Q: Which two proteins are we discussing?

A: The target is a RelE/ParE family toxin from an unclassified Erythrobacter, the toxin half of a type II toxin-antitoxin system. The sequence may be only one domain of it.

Target: MRLVVRPSVRRDLALIWTDTANRWGIDQADAYVAAINARFGGIADFPSSYPEYRSKRAAFRKAASGEHLIFYVVTADRVEVVRVLHNRMDVDEMLG

The binder is a nanobody, a single antibody domain that usually grips its target with three loops, CDR1, CDR2 and CDR3.

Starting binder: QVQLAETGGGLVQPGGARTLSCAASESISRLLIMGWYRQAPGKPRELVAEIYVFGWTDYGDSLKGRFTISRDNAANTVNLQMNNLAPEDTALYYCNAVRYRGSDGNRYWGQGTQVTVSS

Residues are numbered sequentially along each chain, not by an antibody scheme.

Q: Where does the binder sit, and how do we know?

A: Mostly against target helices, around Arg10, Arg11, Leu13, Ala14, Leu15, Trp17 and Thr18, with Ile26, Val33, Asn37 and Phe40 nearby and Val5 on a strand. In CDR1, binder Arg30 touches target Ile26 and Leu32 touches Ala14 and Trp17. In CDR2, Tyr52 lies on Arg10, Val53 on Trp17, and Phe54 and Trp56 fill the greasy middle, Trp56 also hydrogen-bonding to Asn37. In CDR3, Tyr100 meets Thr18. All of this, structures and binding outcomes alike, comes from a structure prediction model; nothing here was measured.

Q: Start with binder Leu32 in CDR1, which rests on target Ala14 and Trp17. Is binding predicted to be better after Leu32 to Arg, or not?

A: Not. It's predicted to be worse, so the starting binder remains the working design. The model finds no placement it trusts for Arg32, so no new contacts can be read. A likely reason is charge: the site already holds target Arg10 and Arg11, and another positive group is poorly suited there.

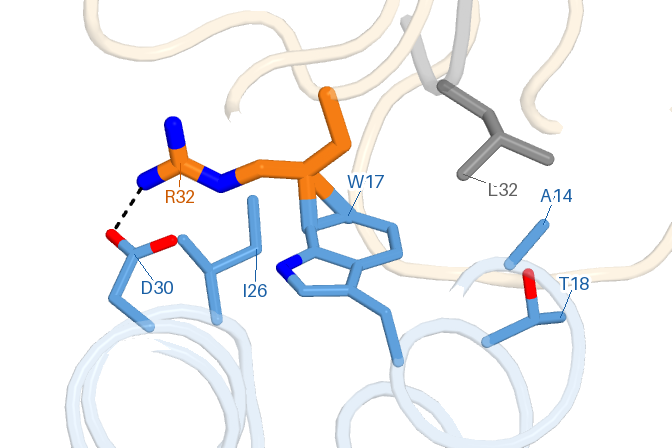
Leu32 to Arg in the binder, old side chain gray, new one orange, with target Ala14, Trp17, Thr18, Ile26 and Asp30 in blue. In every panel, a dashed line is a polar contact in that particular model; a bond that most other predictions lack is treated as absent in the text.

Q: Take the same leucine, with the same two contacts, and make it polar but uncharged. Is binding impaired by Leu32 to Asn?

A: Yes, impaired, according to the model, and the working design is unchanged. Asn32 has no reliably modelled position either. Asparagine gives up leucine's greasy surface, and its polarity apparently doesn't repay the loss.

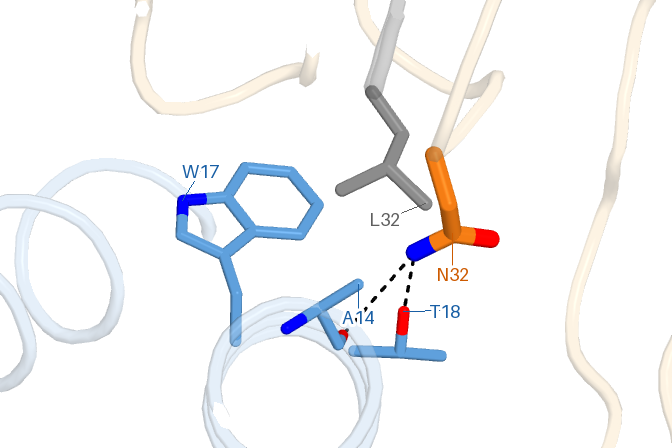
Leu32 to Asn in the binder, beside target Ala14, Trp17 and Thr18.

Q: Move to CDR2, where binder Tyr52 lies against target Arg10. True or false: Tyr52 to Asp would boost the binder's predicted affinity for the target.

A: False; predicted affinity goes down, and the replacement is dropped. An acid near an arginine sounds attractive, yet the model gives no dependable pose for Asp52. Perhaps the broad aromatic ring matters more here than a short negative charge.

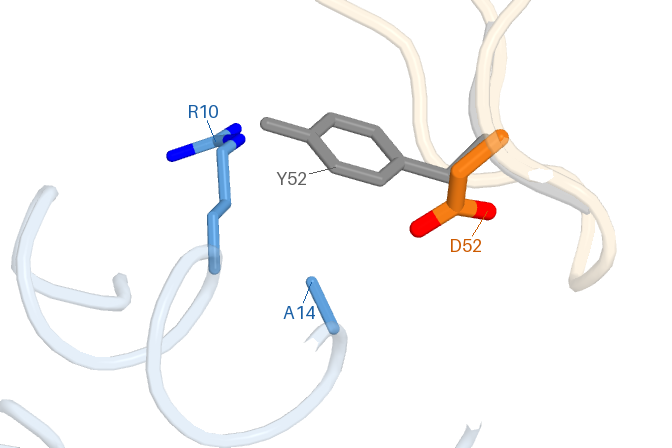
Tyr52 to Asp in the binder, laid onto the earlier design's pose, with target Arg10 and Ala14.

Q: Now CDR3. Binder Tyr100 touches target Thr18. Is predicted binding lower or higher after Tyr100 to Thr?

A: Lower. The working design keeps Tyr100. Where Thr100 would settle is unclear in the model, but threonine is much smaller than tyrosine and has no ring, so it probably covers less of the target.

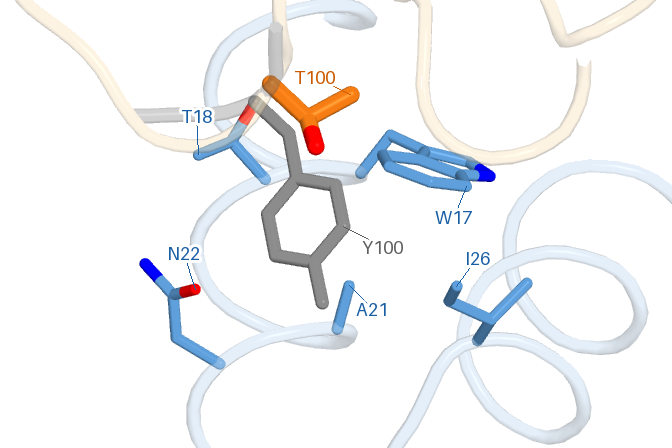
Tyr100 to Thr in the binder, near target Trp17, Thr18, Ala21, Asn22 and Ile26.

Q: Back to binder Leu32, over target Ala14 and Trp17. Is binding predicted to be better after Leu32 to Phe, or not?

A: Not; it's predicted to be worse, and leucine stays. The model can't place Phe32 with confidence. The replacement is still greasy, so lost hydrophobicity isn't the explanation; the ring's extra bulk may be.

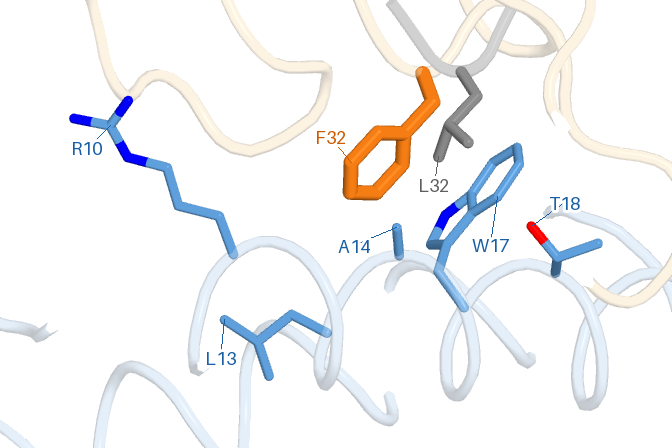
Leu32 to Phe in the binder, with target Arg10, Leu13, Ala14, Trp17 and Thr18.

Q: Same position, same old contacts, but a negative charge. Is binding impaired by Leu32 to Glu?

A: Not at all; it's predicted to be enhanced, and by a large margin. Glu32 is carried forward into the working design. It still touches target Trp17 and adds a hydrogen bond to target Thr18. Elsewhere, the backbone of binder Ser103 now hydrogen-bonds to target Arg11. The likely gain is a side chain long enough to keep contact with the tryptophan while its polar end is satisfied by the threonine.

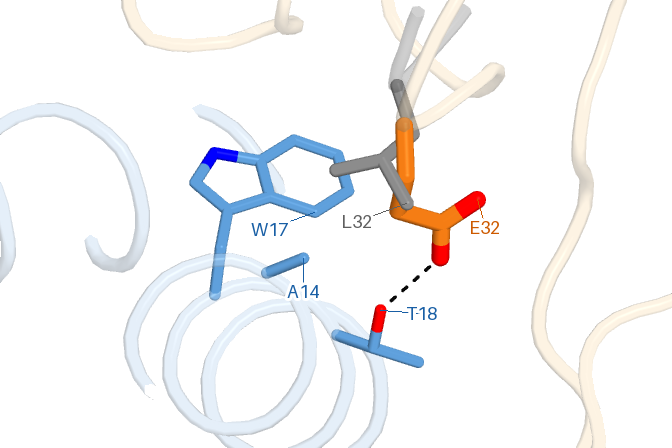
Leu32 to Glu in the binder, with target Ala14, Trp17 and Thr18.

Q: With Glu32 in place, binder Tyr100 touches target Ala14, Leu15 and Thr18. True or false: Tyr100 to Lys would boost the binder's predicted affinity for the target.

A: False; predicted affinity goes down, and far down. Tyr100 stays. No trustworthy position emerges for Lys100. A positive charge replacing an aromatic ring probably suits neither the nonpolar Ala14 and Leu15 nor the neighboring Arg11.

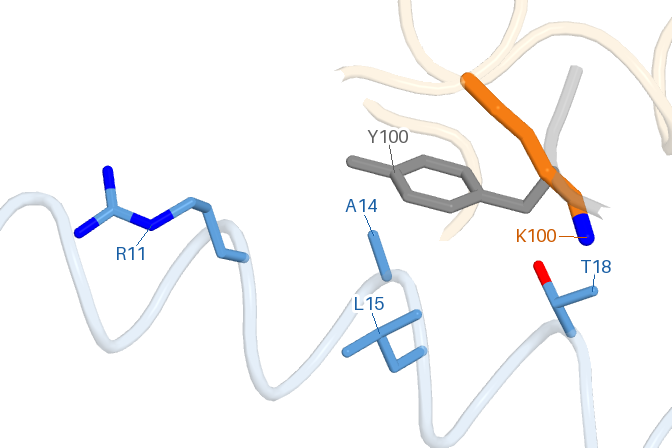
Tyr100 to Lys in the binder, with target Arg11, Ala14, Leu15 and Thr18.

Q: Keep the ring at that position but remove its hydroxyl. Tyr100 still starts from target Ala14, Leu15 and Thr18. Is predicted binding lower or higher after Tyr100 to Phe?

A: Higher, so Phe100 joins Glu32 in the working design. Phe100 touches target Arg11, Ala14 and Leu15, giving up Thr18. Other contacts shift too: binder Ser29 now meets Trp17, Val53 meets Ala14 and Phe54 meets Arg10, while Arg30 leaves Ile26, Glu32 leaves Trp17 and Trp56 leaves Val9. A plausible reason is that a wholly nonpolar ring suits Ala14 and Leu15 better, though the wider rearrangement may contribute.

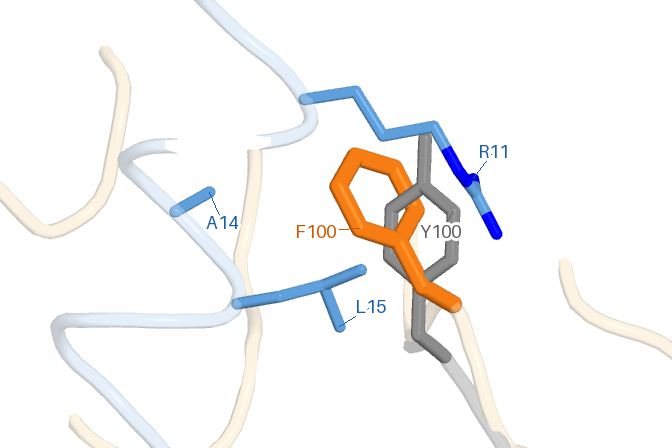
Tyr100 to Phe in the binder, the old binder laid onto the new pose, with target Arg11, Ala14 and Leu15.

Q: Return to binder Tyr52, still against target Arg10. Is binding predicted to be better after Tyr52 to Thr, or not?

A: Not. It's predicted to be far worse, and the working design keeps Tyr52. The model offers no firm placement for Thr52. Threonine keeps a hydroxyl but loses the ring, which suggests that the ring is what counts beside Arg10.

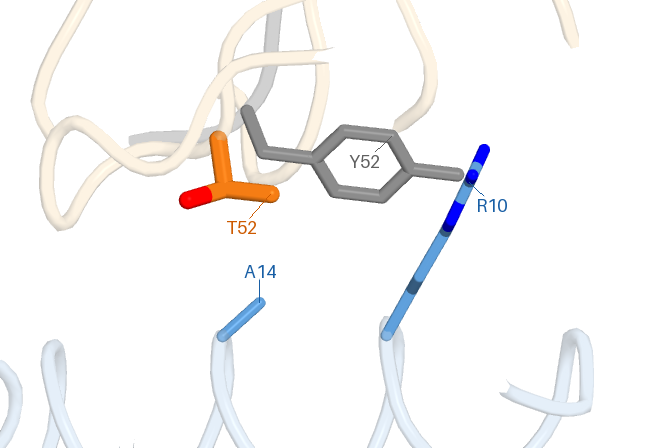
Tyr52 to Thr in the binder, with target Arg10 and Ala14.

Q: Binder Phe100 now touches target Arg11, Ala14 and Leu15. Is binding impaired by Phe100 to Leu?

A: No, it's preserved: the prediction is about the same. With no gain, the replacement isn't adopted. Leu100 keeps Arg11 and Leu15 but loses Ala14. Leucine is probably greasy and large enough to stand in for the ring.

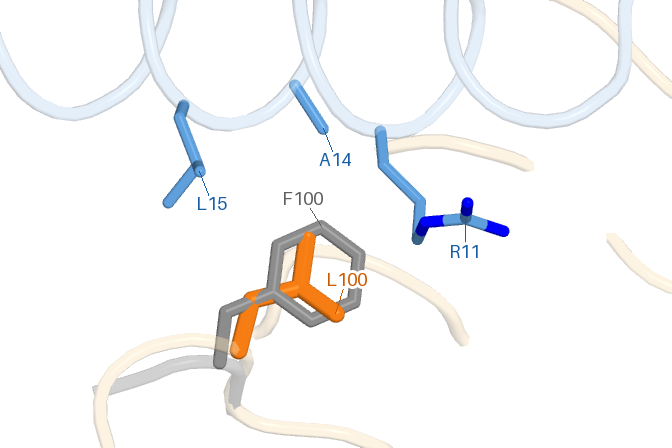
Phe100 to Leu in the binder, with target Arg11, Ala14 and Leu15.

Q: Go one step smaller, from the same phenylalanine with the same contacts. True or false: Phe100 to Val would boost the binder's predicted affinity for the target.

A: False; predicted affinity goes down sharply, and Phe100 stays. Yet Val100 still touches target Arg11 and Leu15, as the leucine variant does, and its backbone even hydrogen-bonds to Arg11. Binder Val53 loses Ala14. Valine's smaller size may leave the site underfilled, but these contacts don't fully explain so large a drop.

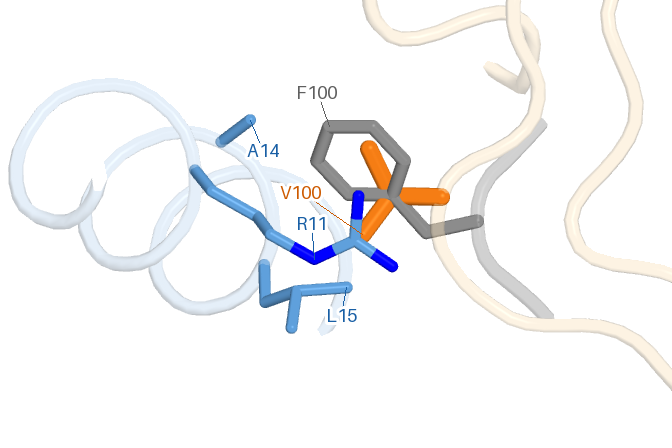
Phe100 to Val in the binder, with target Arg11, Ala14 and Leu15.

Q: Next door in CDR3, binder Arg101 touches target Leu15 and forms a salt bridge with target Asp19. Is predicted binding lower or higher after Arg101 to Ile?

A: Lower, by a wide margin, so Arg101 remains. Ile101 has no lasting contact with the target. The backbone of binder Ser103 gains a hydrogen bond to target Arg11, but that evidently doesn't compensate. Isoleucine has no charge to pair with Asp19, which is the likeliest cause.

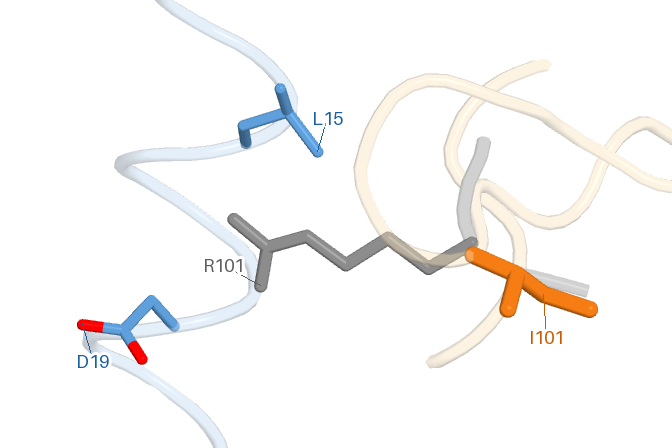
Arg101 to Ile in the binder, with target Leu15 and Asp19.

Q: CDR2 has a salt bridge as well, between binder Asp58 and target Arg10. Is binding predicted to be better after Asp58 to Thr, or not?

A: Not; it's predicted to be far worse, and Asp58 is kept. Thr58 makes no stable contact with the target. Threonine is neutral, so the charge pairing with Arg10 is gone, probably the main loss.

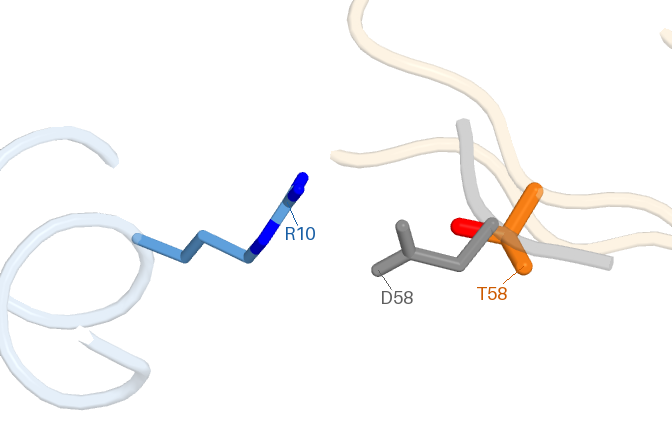
Asp58 to Thr in the binder, with target Arg10.

Q: Tyr52 to Asp did poorly in the starting binder. The working design now has Glu32 and Phe100, and Tyr52 still touches target Arg10. Is binding impaired by Tyr52 to Asp here?

A: Yes, impaired, and the predicted drop is large. Tyr52 stays. Once more the model can't settle Asp52. Since Asp58 already pairs with Arg10, a second acid may add little, while the aromatic contact is given up.

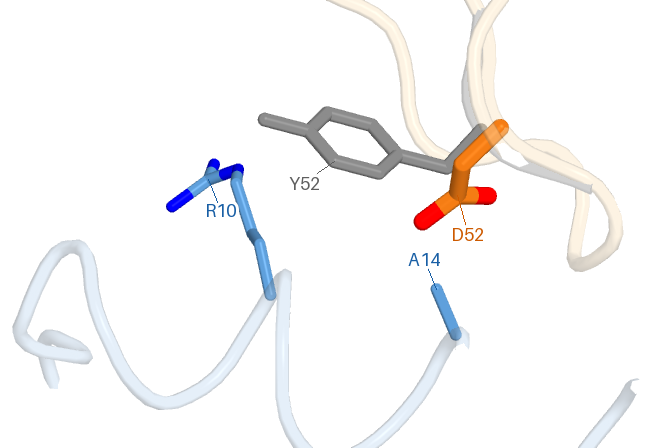
Tyr52 to Asp in the binder, laid onto the earlier design's pose, with target Arg10 and Ala14.

Q: Then keep an aromatic ring over target Arg10, but a larger one. True or false: Tyr52 to Trp would boost the binder's predicted affinity for the target.

A: False; predicted affinity goes down, and tyrosine is retained. Trp52 holds on to Arg10 and adds target Ala14, but binder Arg101 loses its contact with target Leu15. The larger ring may disturb its surroundings, so an extra local contact isn't necessarily a net gain.

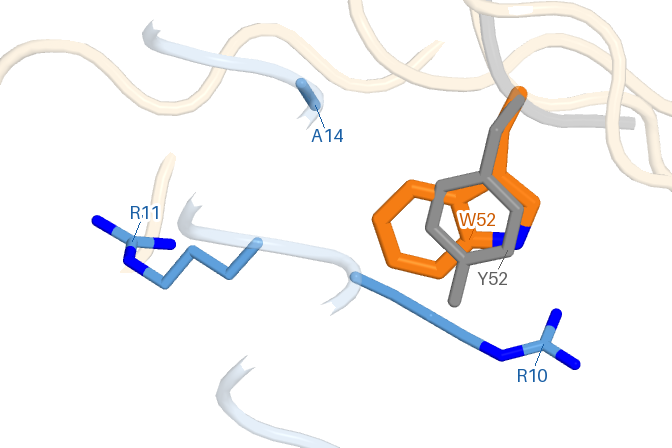
Tyr52 to Trp in the binder, with target Arg10, Arg11 and Ala14.

Q: Binder Glu32 now touches target Ala14 and Thr18, with a hydrogen bond to Thr18. Is predicted binding lower or higher after Glu32 to Asp?

A: Lower, so Glu32 stays. Asp32 keeps the Ala14 contact and the hydrogen bond, but no longer packs against Thr18. Charge is the same in both, so the shorter side chain is the probable culprit.

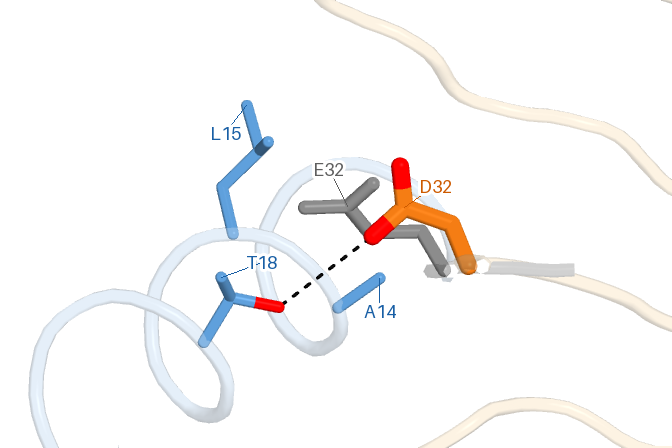
Glu32 to Asp in the binder, with target Ala14, Leu15 and Thr18.

Q: Which design comes out on top?

A: The starting binder with two replacements, Leu32 to Glu and Tyr100 to Phe. It's predicted to bind far better than the start, though the modelled interface earns only moderate confidence.

Final binder: QVQLAETGGGLVQPGGARTLSCAASESISRLEIMGWYRQAPGKPRELVAEIYVFGWTDYGDSLKGRFTISRDNAANTVNLQMNNLAPEDTALYYCNAVRFRGSDGNRYWGQGTQVTVSS

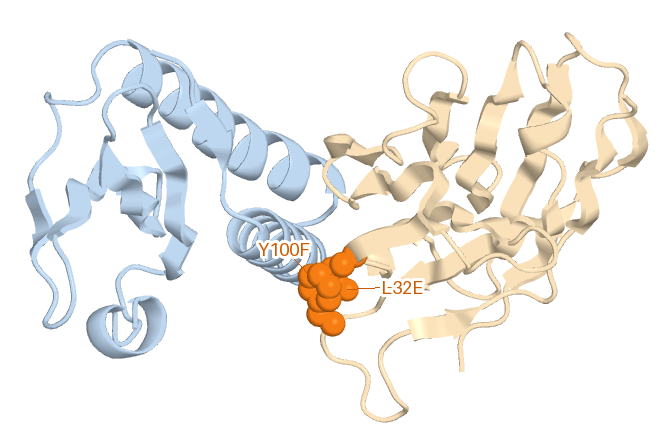
The whole final complex, target pale blue and binder pale orange, with the replaced side chains at 32 and 100 as orange spheres.

Q: So what does this target want from a binder?

A: The predictions favor a greasy center with well-placed charges around it. At binder position 32, they favor glutamate, long and acidic, beside target Ala14 and Thr18; aspartate is too short, and arginine, asparagine, phenylalanine and the original leucine all fare worse. At 100, they favor a sizeable nonpolar side chain against Arg11, Ala14 and Leu15: phenylalanine, with leucine about equal. Avoid lysine, threonine and valine there.

At 52, tyrosine over Arg10 beats the smaller aspartate and threonine and the larger tryptophan. Charge pairs matter too: Asp58 with target Arg10, and Arg101 with target Asp19. The one neutral replacement tried at each is predicted to be very costly.

Phe54 and Trp56 fill the nonpolar middle, around target Leu13 and Ala14, with Val53 on Ala14 and Trp17. None of the three was varied, so keeping them large and greasy, or in Val53's case simply nonpolar, is a sensible reading of the contacts, not a tested lesson.